# Designing a minibinder for isochorismatase from Priestia koreensis

Target sequence: MNALLVIDAQNTLLQSGDFRKEVSVIRKMVNDFKSSGSPVIVMRHVSEEEHHSFYREEAGSQLPPALQESADYIIEKRTPSAFFQTSLDQLLQTLDIKHVFITGFNIEYCCLFTAVAAFDRGYEVTLIEDATSTVNTDETYEMPGLDIRDFISSILNRSDVIEVVEYEKYLTAQTDR

Starting binder: KEYKKLSESQFLKFARFMLIIMRRFGGSDEFKEKFLRFLKYIFETNGFESSPFLDEIFKRFSQ

Predicted structure:
Amino acid sequence: MNALLVIDAQNTLLQSGDFRKEVSVIRKMVNDFKSSGSPVIVMRHVSEEEHHSFYREEAGSQLPPALQESADYIIEKRTPSAFFQTSLDQLLQTLDIKHVFITGFNIEYCCLFTAVAAFDRGYEVTLIEDATSTVNTDETYEMPGLDIRDFISSILNRSDVIEVVEYEKYLTAQTDR
Amino acid sequence: KEYKKLSESQFLKFARFMLIIMRRFGGSDEFKEKFLRFLKYIFETNGFESSPFLDEIFKRFSQ
């Protein structure tokens, strides 16, 4: 059985750049999973530090209303990994999930760390590249010209243990089943 | 989309990238150690021997 993880798609992050294409793919994935009776699990990153962009009491740390309403489960996390000190693994085991699909933000941080953690715990892992992005730039990492999403998705593809595809290829694979 | 095979220098760039991430954004020591083991795993899986640079990264993250 499959589960969809939507990672850290929170108002402050979504408002910091143009993520309309990625949000559109996330919405399609949510609809696909709900239509098939597969769980949609939404991760909300929170901080207790008042200056943090994801400070719990700050309105920008909230999820968009449409995502809140469509989520089957909402799990808060305080670290990059969605598994660390959360109920996520217990939930996935209770639901008999064998394969997790990762979407959200940022591909090079919370998505990457969660993908590695899921693989290490024995789940099949697929990252939907065009349902991910990052608020960071090549300047953030002092690597001029770096296309962060293309670079991270290429690294993960070369691992041979984390599948990386775009939505169209994912959709074609589901149709063949 | 076709994903390109990456050279050893590109994997070293990934290791340097991850060092920057860990320094800027932090994380627990357990989390850092787990991720460093994944970096070593990817290097070995792609046929690249551990390098002095990767060993130095391990030392820095263990501190």

All structures and changes in binding described here come from computer predictions, and none was measured in the lab.

## R24N

Q: What happens when Arg24, in the binder's first helix, becomes asparagine?

A: The swap is predicted to be tolerated, ranking about level with the parent (the best design so far, here the starting one). Arg24 hydrogen-bonds to the backbone of the target's Thr140, while the shorter Asn24 makes no lasting contact. That bond seems dispensable, but with no gain, the parent stays.

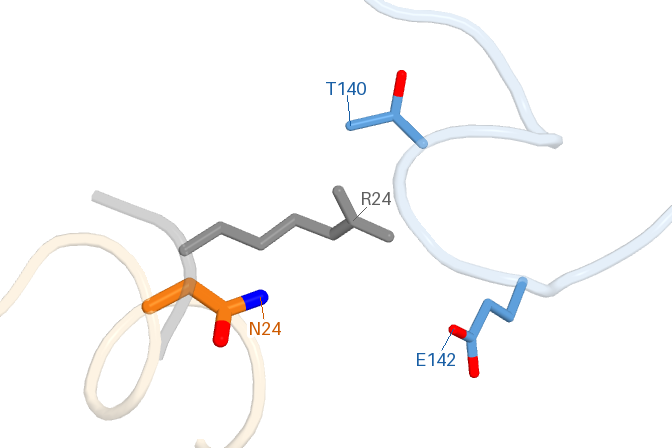
R24N beside the target's Thr140 and Glu142, with the old side chain gray, the new one orange and target residues blue. The close-ups each come from a single predicted structure, whose polar contacts are dashed; a bond that most other predictions lack is treated as absent in the text.

## K13E

Q: How does the binder fare with the charge at position 13 reversed?

A: Predicted affinity falls. Lys13, in the first helix, lies against the target's Met143 and Phe151, and the variant cannot be placed reliably. Lysine's long hydrocarbon stem can cover such greasy residues, whereas glutamate probably brings a negative charge too close to them. Lys13 stays.

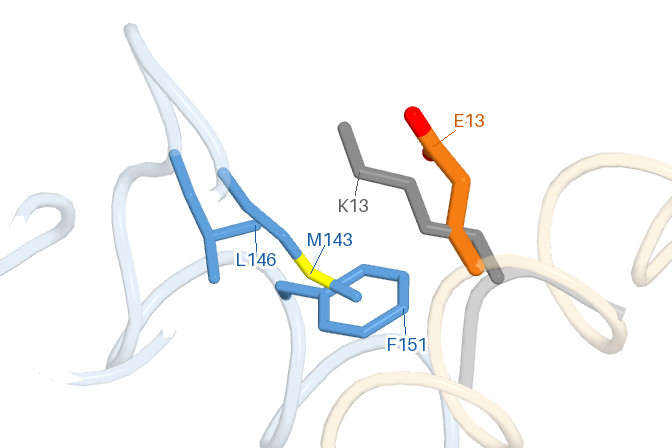
K13E laid onto the parent's pose, with the target's Met143, Leu146 and Phe151.

## F14H

Q: Can histidine stand in for the binder's Phe14?

A: This variant is expected to be a weaker binder. Phe14 reaches from the first helix into a hydrophobic patch formed by the target's Leu112, Phe151, Ile152 and Ile155. With histidine, the pose becomes uncertain. A smaller, polar ring likely suits these oily surroundings poorly, and the swap is dropped.

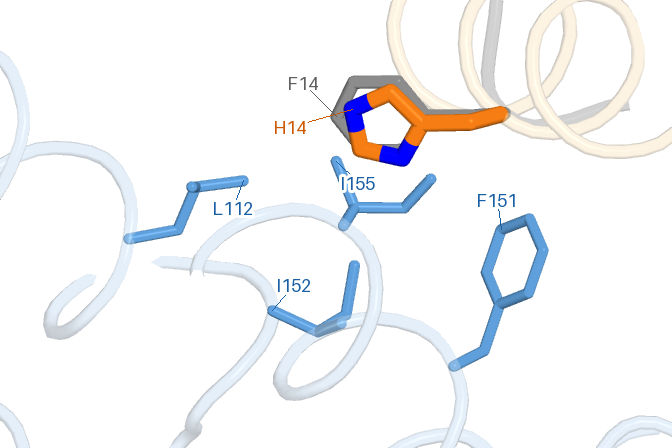
F14H among the target's Leu112, Phe151, Ile152 and Ile155.

## F14L

Q: What about leucine at the same position?

A: It also ranks worse than the parent, again without a dependable pose. Leucine is hydrophobic, so greasiness alone appears insufficient. Together, the two variants suggest that this patch needs a large, flat, nonpolar ring. Phe14 remains.

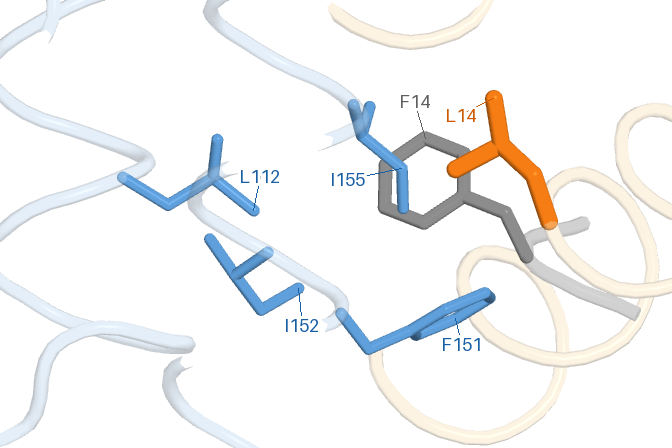
F14L with the target's Leu112, Phe151, Ile152 and Ile155.

## F11A and F25V

Q: What follows from shrinking two phenylalanines in the binder's first helix?

A: The pair is predicted to be damaging and is discarded. In the parent, Phe11 rests against the target's Ile155 and Arg158, and Phe25 against its Tyr109. The variant has no trustworthy pose. Lost hydrophobic surface is a plausible cause, though neither swap can be blamed individually.

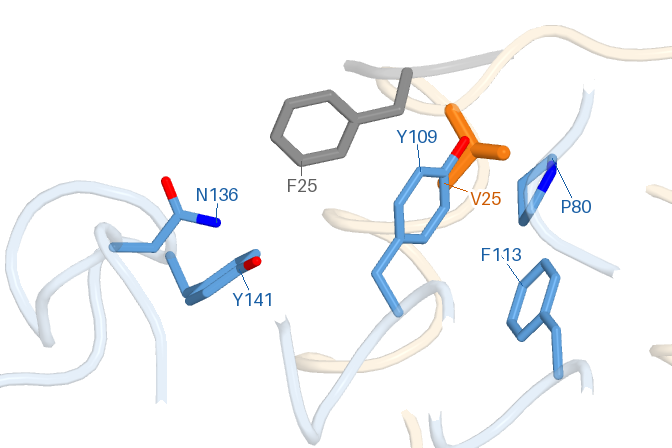
F25V laid onto the parent's pose, near the target's Pro80, Tyr109, Phe113, Asn136 and Tyr141.

## F31I

Q: In the binder's second helix, what does isoleucine do in place of Phe31?

A: Predicted affinity rises, and this variant becomes the parent. Phe31 meets the target's Pro80, Ser81 and Phe113. Ile31 keeps Phe113 but trades the others for Thr79 and Phe84. The binder's Glu30 also reaches the target's Phe84, while its Arg24 loses the bond to Thr140. A compact, branched side chain may let the helix settle more comfortably here.

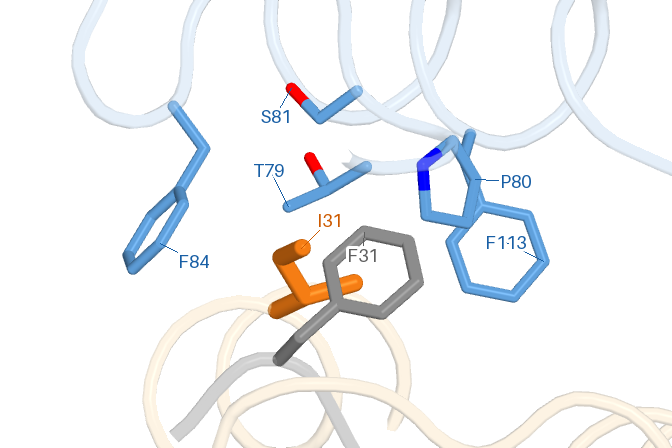
F31I with the target's Thr79, Pro80, Ser81, Phe84 and Phe113.

## F14E, F17Q, E30K and Y41F

Q: How do these four swaps, two in each binder helix, work together?

A: The variant ranks far worse and is set aside. The parent's Phe14 and Phe17 share the target's Phe151 and Ile152, with Phe17 extending toward Tyr141, Met143 and Leu146. The binder's Glu30 touches the target's Phe84, and its Tyr41 touches Val161. No convincing complex emerges after the swaps. Making both phenylalanines polar is the likeliest cause, but the effects cannot be separated.

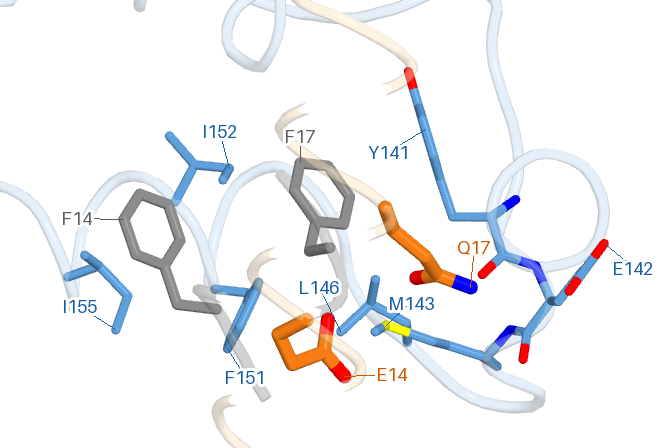
F17Q and F14E laid onto the parent's pose, with target residues including Tyr141, Met143, Phe151 and Ile152.

## F17L

Q: What if the binder's Phe17 alone changes, to leucine?

A: The result is expected to be a stronger binder, and it takes over as parent. Leu17 keeps the target's Tyr141, Met143 and Phe151 while giving up Glu108, Leu146 and Ile152. The shrinking contact area does not explain the gain. Perhaps leucine preserves the hydrophobic character with less crowding.

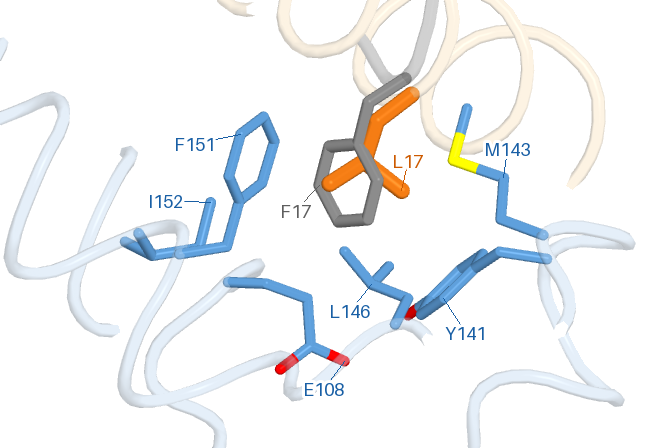
F17L amid the target's Glu108, Tyr141, Met143, Leu146, Phe151 and Ile152.

## K13M, L17F, M18H and I21Y

Q: What comes of remodelling the binder's first helix at four positions?

A: Predicted affinity falls sharply, so the parent stands. In it, Lys13 and Leu17 cover the target's Met143 and Phe151, Met18 meets Leu112, and Ile21 nestles among Glu108, Tyr109, Phe113 and Tyr141. The variant's placement is unreliable. Three new rings, one of them polar, may overcrowd this face, although no single culprit is isolated.

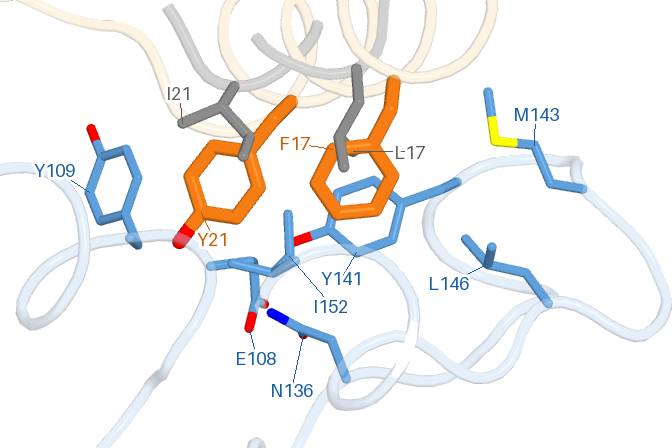
L17F and I21Y, with target residues including Glu108, Tyr109, Tyr141 and Met143.

## F35L

Q: How does leucine serve in place of Phe35, in the binder's second helix?

A: The swap is predicted to be damaging and is not kept. Phe35 lies against the target's Leu112 and Val116, whereas Leu35 meets only Phe113. Some contacts form elsewhere, but the binder's Phe11 leaves the target's Ile155 and Arg158, and its Leu6 leaves Ser154. The larger ring may help seat the whole binder.

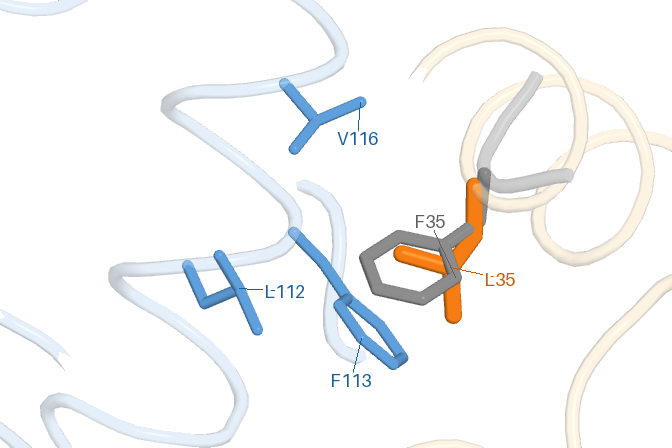
F35L next to the target's Leu112, Phe113 and Val116.

## I21H

Q: What is the effect of histidine at the binder's position 21?

A: This variant ranks worse, and Ile21 stays. His21 retains the target's Tyr109 and Tyr141 but loses Glu108 and Phe113. One turn away, the binder's Leu17 also loses the target's Met143. A flat, polar ring probably fills this largely aromatic pocket less well than branched, nonpolar isoleucine.

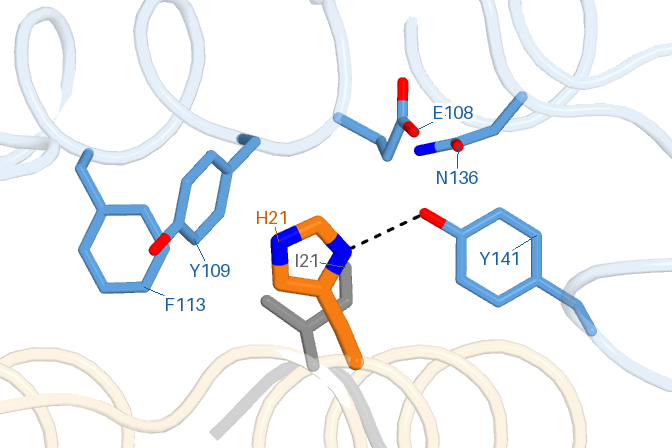
I21H with the target's Glu108, Tyr109, Phe113, Asn136 and Tyr141.

## F11I and M18V

Q: What do two branched side chains bring to the binder's first helix?

A: Together they are predicted to be advantageous, and both pass into the new parent. Ile11 gives up Phe11's contacts with the target's Ile155 and Arg158, and Val18 only grazes the Leu112 that Met18 rested on. Meanwhile, the binder's Tyr3 gains the target's Ser154 and Arg158, and its Arg16 gains Met143, though other contacts fade. Less bulk may let the binder reseat itself, but neither swap can claim the credit alone.

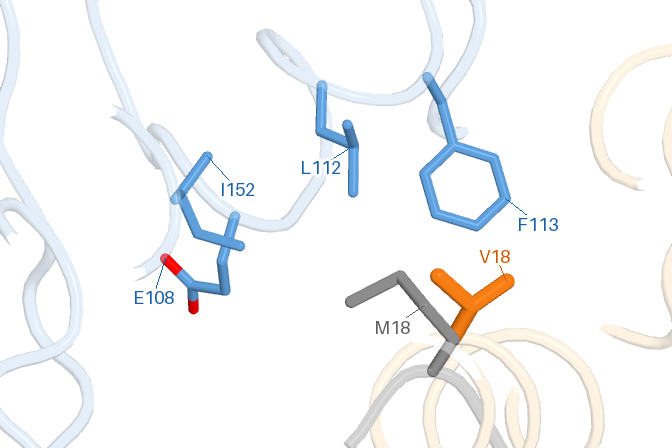
M18V near the target's Glu108, Leu112, Phe113 and Ile152.

## L17D

Q: What happens with aspartate at the binder's position 17?

A: The variant is expected to be a much weaker binder and is rejected. Leu17 sits against the target's Tyr141, Met143 and Phe151, while the aspartate version finds no reliable pose. The two side chains have similar shapes, which points to the cost of burying a charge in a hydrophobic site.

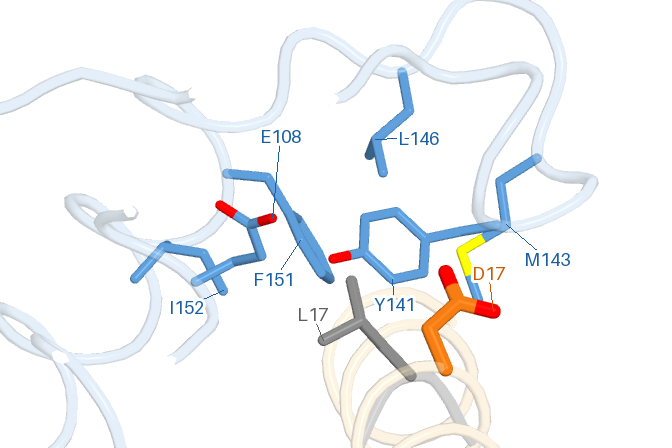
L17D laid onto the parent's pose, with target residues including Glu108, Tyr141, Met143 and Phe151.

## F14A, K34R, F35I and I42S

Q: How does the binder respond to one swap in its first helix and three in its second?

A: Predicted affinity falls steeply, and none of them is kept. In the parent, Phe14 and Phe35 cover the hydrophobic surface around the target's Leu112, Lys34 forms a salt bridge with its Asp120, and Ile42 touches its Ser159. The variant's binding mode is unclear. Removing both rings is a likely cause, since each earlier replacement of either ranked worse, but the other swaps may contribute.

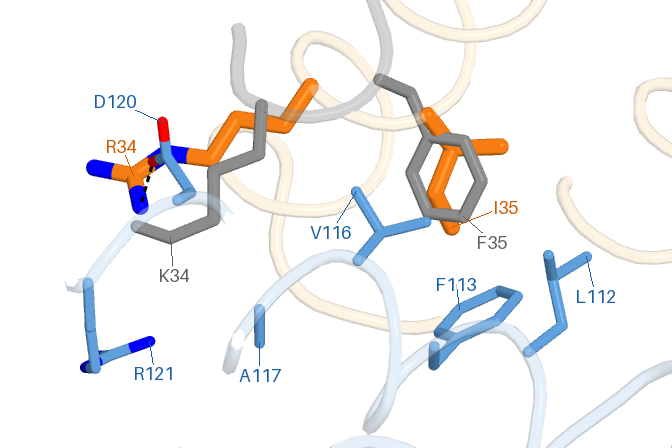
K34R and F35I, with target residues including Leu112, Phe113, Val116 and Asp120.

## Y3F, K4P, K34A and I42V

Q: What results from two swaps in the binder's N-terminal loop and two in its second helix?

A: The variant ranks far better and becomes the parent. Phe3 loses Tyr3's hydrogen bond to the target's Glu129 but still lies along Ser153, Ser154, Asn157 and Arg158. Pro4, like Lys4, only brushes the target's Arg158. Ala34 touches the target's Asp120 without the former salt bridge, and Val42 keeps Ser159 while adding Ile155.

The binder's Phe38 also gains the target's Ile155, and its Leu17 gains Glu108. Closer packing, and perhaps a loop stiffened by proline, may outweigh the lost polar bonds. The gain belongs to the four swaps as a group.

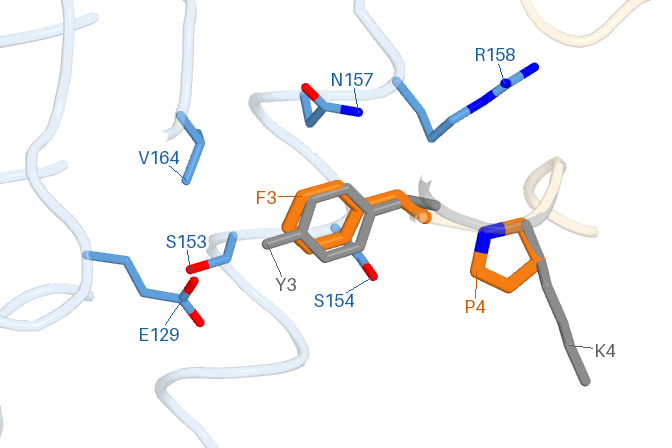
Y3F and K4P, with target residues including Glu129, Ser153, Ser154, Asn157 and Arg158.

## E30D

Q: Does it matter if the binder's Glu30 is shortened to aspartate?

A: Predicted affinity is essentially unchanged, so the parent stays. Glu30 now forms a salt bridge with the target's Arg121, while Asp30 holds no consistent contact. The bridge apparently adds little, perhaps because water competes for both charges.

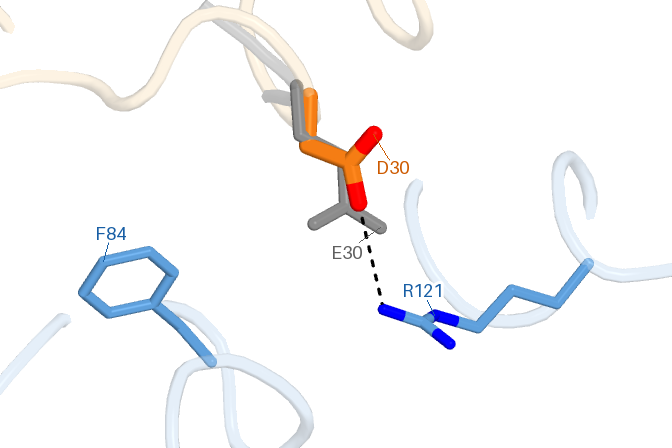
E30D beside the target's Phe84 and Arg121.

## K13M

Q: What does methionine do on its own at the binder's position 13?

A: It is predicted to be tolerated, with no clear gain, and Lys13 is retained. Met13 touches the target's Met143 and Phe151 just as lysine does. Given the earlier result with glutamate, this site seems to value a long nonpolar stretch without requiring a positive charge.

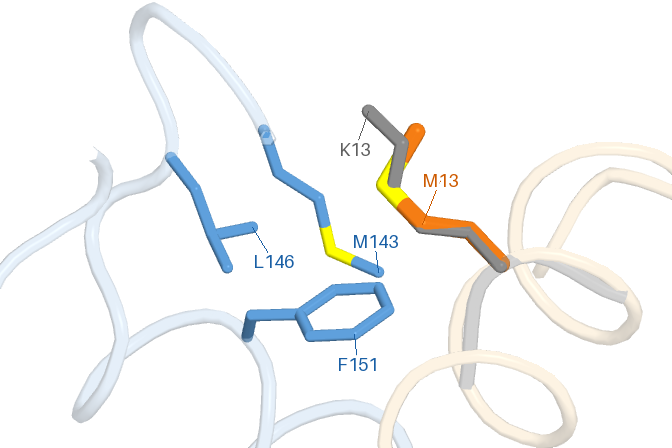
K13M with the target's Met143, Leu146 and Phe151.

## What this target wants from a binder

The best design carries Y3F, K4P, F11I, F17L, M18V, F31I, K34A and I42V. It ranks far better than the start, and its interface is predicted with confidence.

Final binder: KEFPKLSESQILKFARLVLIIMRRFGGSDEIKEAFLRFLKYVFETNGFESSPFLDEIFKRFSQ

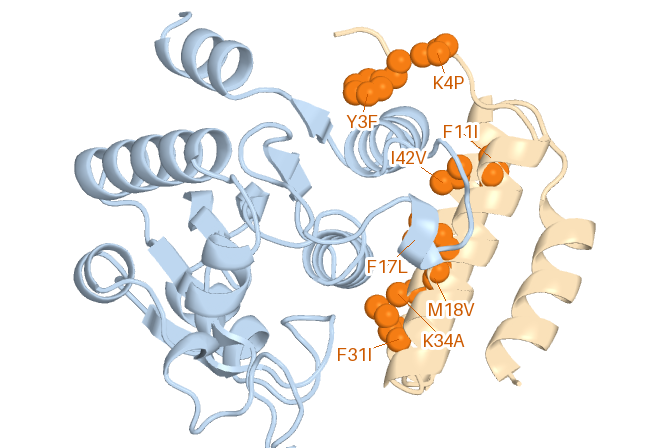
The final complex, with the target pale blue, the binder pale orange and side chains that differ from the start shown as orange spheres.

The predictions favor a hydrophobic binder face spread over the target's helical surface around Leu112, Phe113, Val116, Phe151 and Ile155. Binder positions 14 and 35 do best with phenylalanine, and even leucine falls short. Positions 17 and 31 prefer leucine and isoleucine, respectively, to phenylalanine. Position 21 favors isoleucine over histidine, and position 13 accepts lysine or methionine. The binder's Phe38 also makes broad contact, and its Asn46 hydrogen-bonds to the target's Arg158, though neither was varied.

Smaller side chains at binder positions 11, 18, 34 and 42, along with Phe3 and Pro4, are favored only as parts of the combinations tried. The polar bonds made by the binder's Arg24 and Glu30 appear optional. The predictions argue against acidic residues at 13 and 17, histidine at 14 and 21, and shrinking the rings at 14 and 35.